Target, a Thoeris anti-defense 2-like domain-containing protein from Streptomyces (possibly a single domain of it): MDFTAALRLLRGGHRLARRSWIQPGKYVYLEPAALCTSPEGTERTLVAHLRFVTADGTVQVGVQPSHAGLLADDWYDVDAEPPGGLAPGPGV

Starting binder, a nanobody (VHH): EVQLVESGGGLVKPGGSLRLSCAASGFEFEYPRMAWFRQAPGKEREFVSKIRYDLRTYYADSVKGRFTISRDNAKNSLYLQMNSLRAEDTAVYYCARELFEGGRWIYIWGQGTLVTVSS

Predicted starting complex, target first:
């Protein structure tokens, strides 16, 4: 899918990746806005943002797709094709 | 504010049918995975059915062939058609939105609607 469709699924709470990413375990997801408390005790809003999970297990916060990613058509939902198993849990 | 409001529960005889509805608001309804769960008295909440944005559907083995999940994106509504109802289907039925948040899968729940299957 192109990035326009991928962004709609990201807003739907899905995990997306590109087929060009060779290493397994890489994906992007949208973290919704949330309330937080500043060090002074003031209520603040953490704005919605993208997170990138890297192959080595690092979570990068507030990432943007590259120009190549924005124009790519190889985006996919990493949970779109469950294994031919039984009883789906969350994330199937 | 995200809201899920279930309706259509009631008393029905064994072998009967019932259609549950869930009215959703406060989010773009088309893209989230939507689900039905149920909780019988004294039991844990259990999975019933799930529908994806691409309209692929999943069912618990106990309801396959009897229950049908559907969605109407124009009405922001999720449905559960329940046919051939049995006494063991008696439960509170919950509409749920599934999303990946904070590095894990979570559910946002409705208030539930009671279904009683009794003679």
């Amino acid at each position: 899918m192109d990035f326009t469709a991928a962004l709609r699924l990201l807003r739907g709470g899905h995990r997306l990746a590109r087929r060009s990413w060779i290493q397994p375990g890489k994906y992007v997801y949208l973290e919704p806005a949330a309330l937080c408390t500043s060090p002074e005790g003031t209520e603040r809003t953490l704005v919605a943002h993208l997170r990138f999970v890297t192959a080595d297990g690092t979570v990068q916060v507030g990432v943007q797709p590259s120009h190549a990613g924005l124009l790519a058509d190889d985006w996919y939902d990493v949970d779109a094709e469950p294994p031919g198993g039984l009883a789906p849990g969350p994330g199937v | 504010e995200v809201q899920l409001v279930e309706s259509g529960g009631g008393l029905v005889k064994p072998g009967g049918s019932l259609r549950l509805s869930c009215a959703a608001s406060g989010f773009e309804f088309e893209y989230p995975r939507m689900a039905w769960f149920r909780q019988a008295p004294g039991k844990e909440r259990e999975f019933v059915s799930k529908i994806r944005y691409d309209l692929r559907t999943y069912y618990a083995d106990s309801v396959k062939g009897r229950f049908t999940i559907s969605r109407d994106n124009a009405k922001n509504s999720l449905y559960l058609q329940m046919n051939s109802l049995r006494a063991e289907d008696t439960a509170v039925y919950y509409c749920a939105r599934e999303l990946f948040e904070g590095g894990r899968w979570i559910y946002i729940w409705g208030q539930g609607t009671l279904v009683t299957v009794s003679s």

The site comprised target helix residues R8, L9, R11 and G12, the adjoining G13–R15 loop, strand residues around Y27–E31 and D77, and the proline- and glycine-rich tail ending at V92. Both chains were numbered sequentially, with no antibody scheme. All structures and outcomes were computed, and no affinity was measured. Each candidate was made from, and compared with, the reference: the best design so far, initially the starting nanobody.

The substitution F100→H in CDR3 lowered predicted affinity. F100 had lain against target R15, Y27 and Y29, with a backbone hydrogen bond to G13. The candidate could not be placed reliably, but a smaller, more polar ring presumably covered this patch less well.

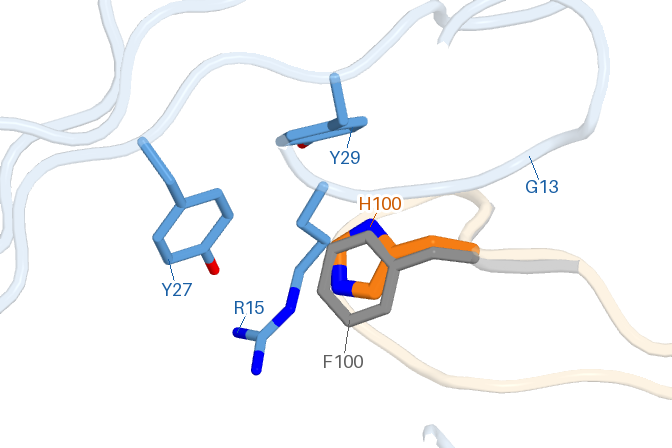
F100→H beside target G13, R15, Y27 and Y29, with the old side chain gray, the new one orange and target residues blue. Throughout, dashed lines are the polar contacts of just the one model drawn; the text goes by what most predictions agree on, which may be fewer bonds.

Predicted affinity after Y53→I in CDR2 stood far below that of the reference. Y53 had contacted target L9 and H14 and hydrogen-bonded to D77. No dependable binding mode emerged, possibly because isoleucine has neither the ring nor the hydroxyl for these two roles.

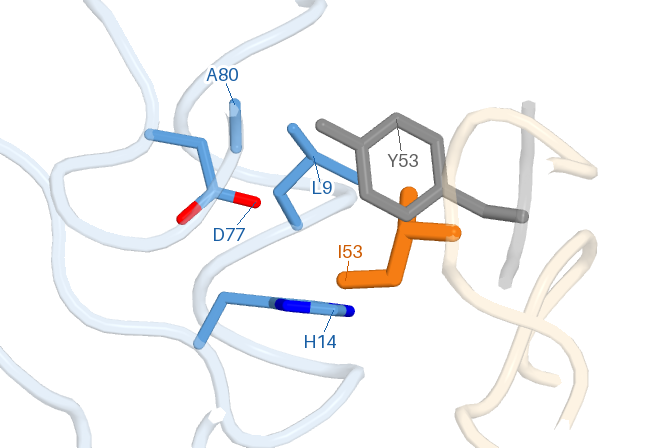
Y53→I overlaid on the earlier design's pose, with target L9, H14, D77 and A80.

For the E101→D candidate, computed affinity declined. In CDR3, E101 had rested on target P32, close to the like-charged target E31. Aspartate kept the charge on a shorter side chain and may have packed less well, although its placement was uncertain.

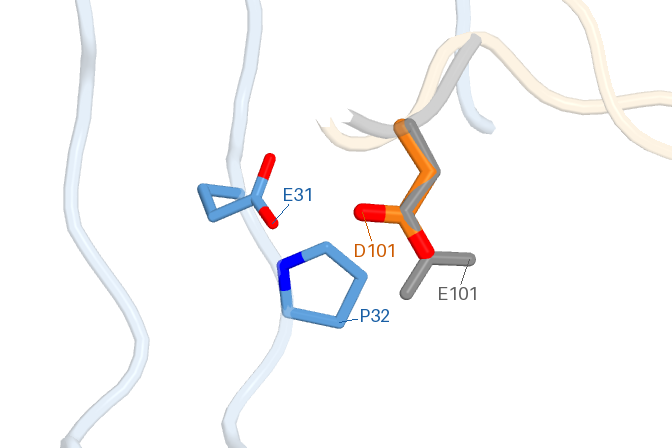
E101→D with target E31 and P32.

Y58→F in CDR2 left predicted affinity essentially unchanged. The ring kept target P88 and exchanged P82 for E81 and V92. Binder K50 gained a hydrogen bond to the target V92 backbone, while binder R52 lost one to target D79 and binder Y31 left target L9. The hydroxyl appeared dispensable, and the reference was retained.

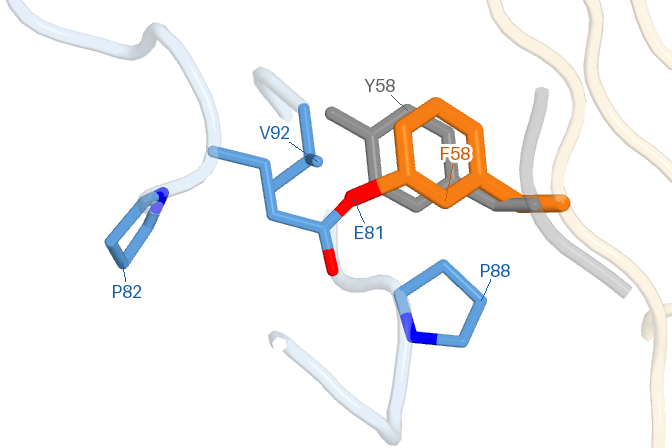
Y58→F with target E81, P82, P88 and V92.

After Y53→L, modelled affinity fell far below that of the reference, and the complex was poorly defined. Leucine, like isoleucine, could not offer tyrosine's hydrogen bond to target D77 or a flat face to L9 and H14. Hydrophobicity alone seemed insufficient here.

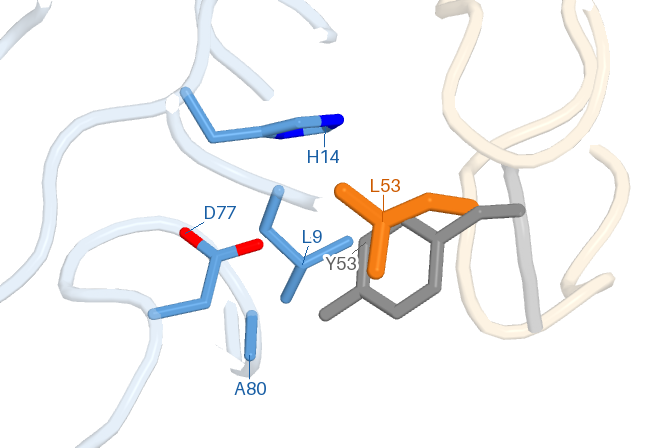
Y53→L overlaid on the earlier design's pose, with target L9, H14, D77 and A80.

For the E98→F candidate, predicted affinity dropped. In CDR3, E98 had leaned on target P90. A bulky nonpolar ring may have fitted poorly beside the tail, but no reliable structure was available to confirm this.

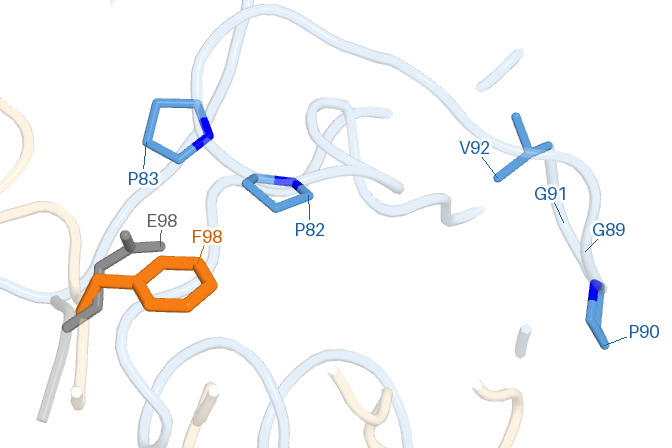
E98→F with target P82, P83 and G89–V92.

K50→V in CDR2 sharply lowered predicted affinity and left the binding mode uncertain. K50 had only grazed target G89 and P90, so its contacts did not explain the size of the loss.

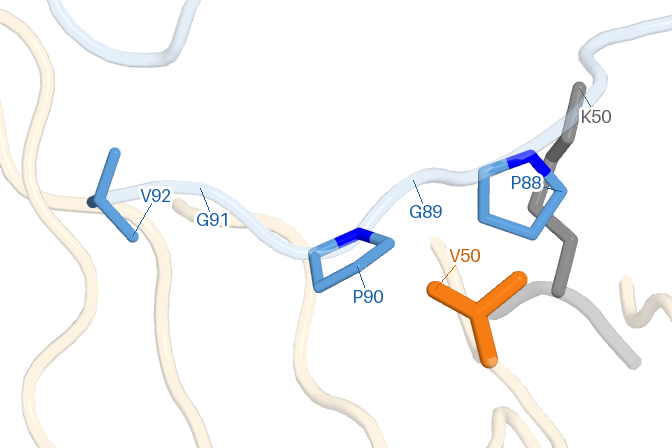
K50→V with target P88–V92.

Predicted affinity after E101→A stood above that of the reference. Alanine preserved the contact with target P32 and removed the negative charge near target E31. Since aspartate had kept that charge and fared worse, relief of repulsion was a plausible cause. The gain came although binder R52 lost its contacts with target D79 and A80, and binder Y53 its hydrogen bond to target D77. This candidate became the reference.

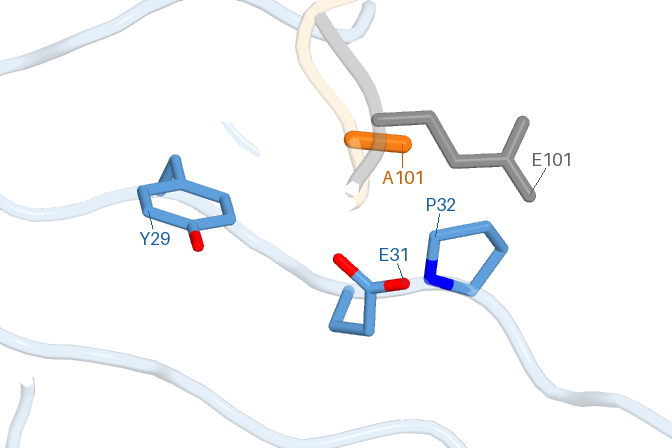
E101→A with target Y29, E31 and P32.

For the candidate with P32→S in binder CDR1, computed affinity improved. Proline had sat against target G12, whereas serine only brushed G12 and H14. Elsewhere, binder Y53 regained its hydrogen bond to target D77, and binder E28 and L99 settled against target R11 and G13, respectively. The benefit may therefore have been indirect, arising from a less constrained loop. The substitution was carried forward.

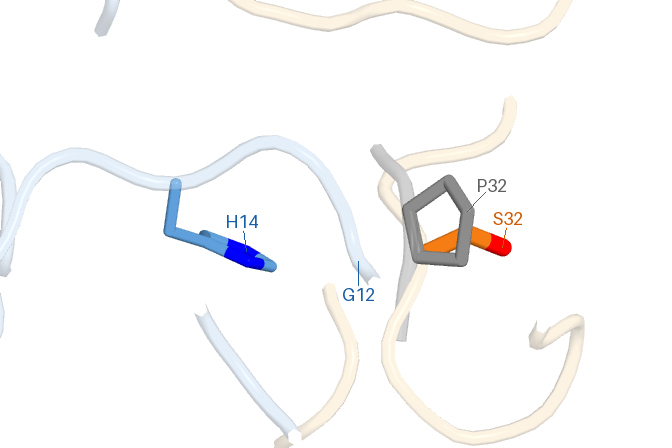
Binder P32→S with target G12 and H14.

Y58→E kept predicted affinity about the same and was not adopted. In this reference Y58 only skimmed target E81, L86 and V92, and glutamate found no lasting partner. Binder R52 regained target A80, while binder R33 and W105 lost contact with target G91.

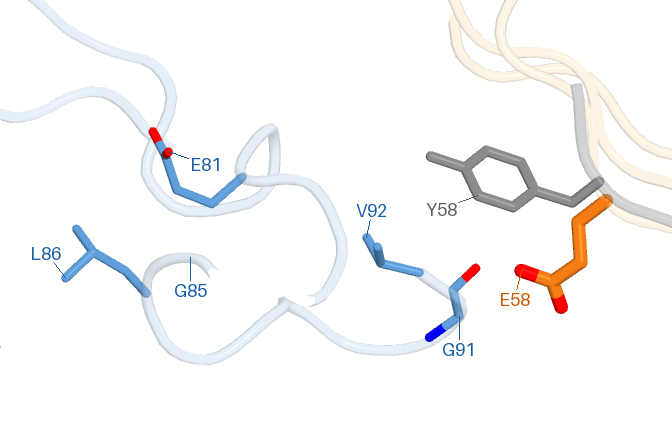
Y58→E with target E81, G85, L86, G91 and V92.

Modelled affinity after Y58→V stood roughly level with that of the reference, which was retained. Valine made no persistent target contact, and binder W105 moved off target P90 and G91. Tolerance of aromatic, acidic and small aliphatic replacements suggested that position 58 contributed little.

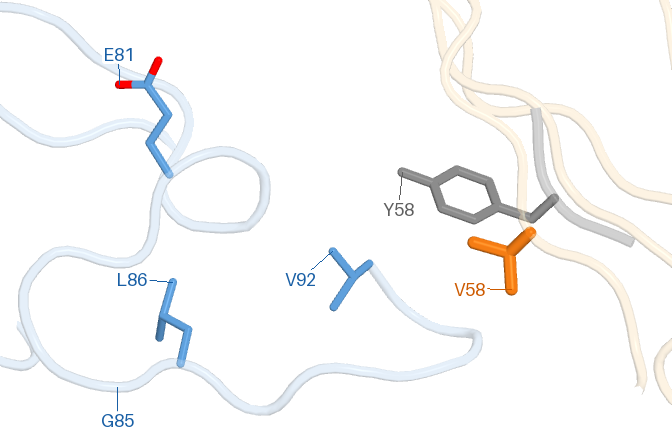
Y58→V with target E81, G85, L86 and V92.

For the E98→H candidate, predicted affinity improved. E98 by then had only a marginal contact with target G12, whereas histidine lay against target V92. Binder R33 shifted its hydrogen bond from the target G91 backbone to that of D79, binder W105 moved from target P90 and G91 to H14, and binder Y107 gained a hydrogen bond to the target P90 backbone. A compact polar ring may have suited this spot better than glutamate or phenylalanine, although the latter was tried in an earlier background. This candidate became the reference.

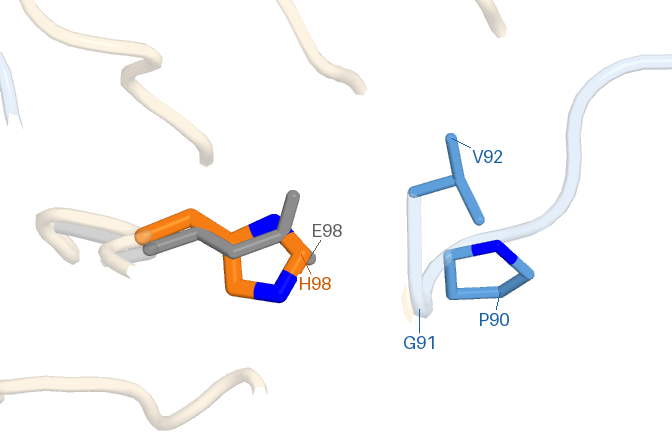
E98→H with target P90, G91 and V92.

E28→P in CDR1 left computed affinity about unchanged and was not kept. Both residues rested against target R11. The salt bridge this position had formed in the starting design was already absent, which may explain why the charge was expendable.

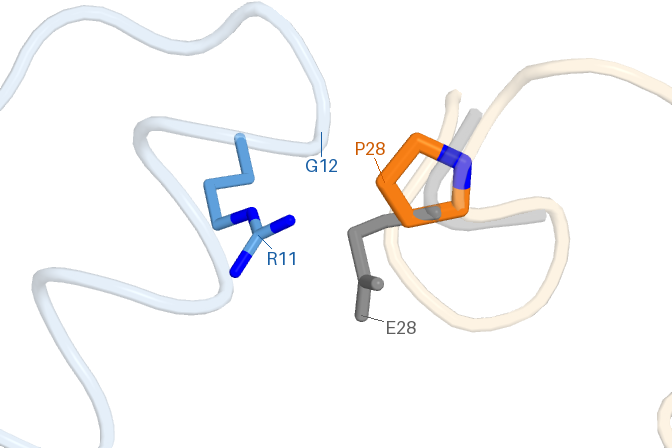
E28→P with target R11 and G12.

Predicted affinity after L99→R in CDR3 remained close to that of the reference. Arginine kept leucine's contact with target G13, reached target P32 and hydrogen-bonded to the L30 backbone. The cost of ordering and desolvating a long charged side chain may have offset these additions, and leucine stayed.

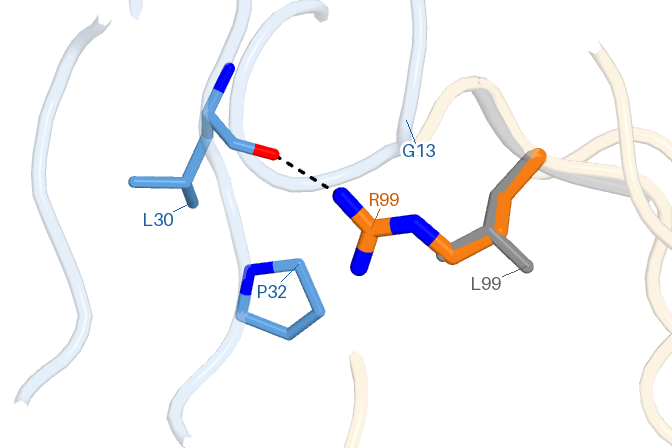
L99→R with target G13, L30 and P32.

For the G102→H candidate, modelled affinity held steady. This CDR3 position kept its backbone hydrogen bond to target E31 and added one from the side chain. Binder H98 also bonded to the target G91 backbone, and binder W105 reached target V92. The contacts did not explain the lack of gain, and glycine was retained.

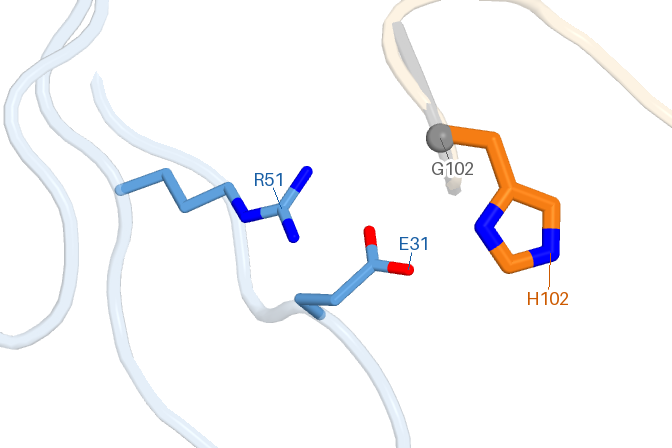
G102→H with target E31 and R51.

F100→I greatly lowered predicted affinity. Isoleucine preserved the backbone bond to target G13 and the contacts with R15 and Y29, but no longer reached Y27. Binder W105 shifted from target H14 to R15, and binder R97 lost its hydrogen bond to the target R11 backbone. Together with the histidine result, this suggested that the patch required a broad, nonpolar aromatic ring.

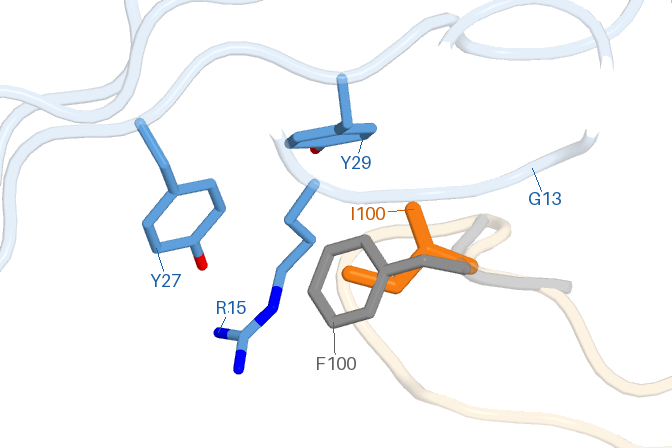
F100→I with target G13, R15, Y27 and Y29.

The best design overall combined P32→S, E98→H and E101→A. Its interface was confidently modelled, and its predicted affinity stood far above that of the start.

Final binder: EVQLVESGGGLVKPGGSLRLSCAASGFEFEYSRMAWFRQAPGKEREFVSKIRYDLRTYYADSVKGRFTISRDNAKNSLYLQMNSLRAEDTAVYYCARHLFAGGRWIYIWGQGTLVTVSS

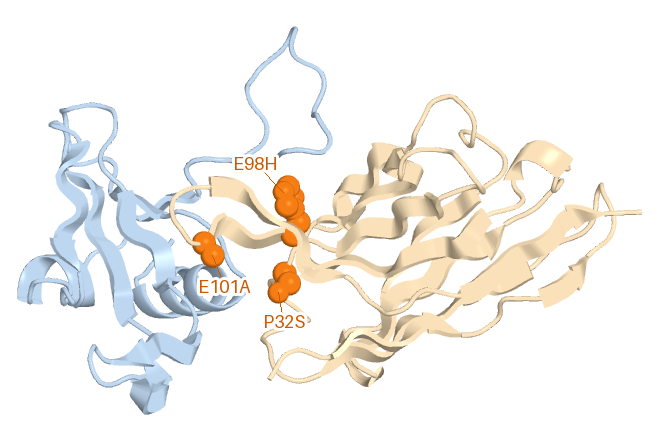
The final complex, with the target pale blue, the binder pale orange and the side chains from P32→S, E98→H and E101→A as orange spheres.

Against this target, the predictions favored two aromatic anchors on the binder: F100 across target R15, Y27 and Y29, and Y53 against target L9 and H14 with a hydrogen bond to D77. Aliphatic replacements at either were strongly disfavored, as was valine in place of binder K50, which bonded to the target V92 backbone in the final model. Binder R33 and R52 supplied further polar contacts around target D77 and D79, though neither was varied.

Around these anchors, the predictions preferred a small uncharged residue at binder position 101, serine over proline at 32, and histidine over glutamate or phenylalanine at 98. Acidic side chains at 101, next to target E31, were best avoided. Binder positions 28, 58, 99 and 102 tolerated the substitutions tried, and extra hydrogen bonds at the last two brought no clear gain in predicted affinity.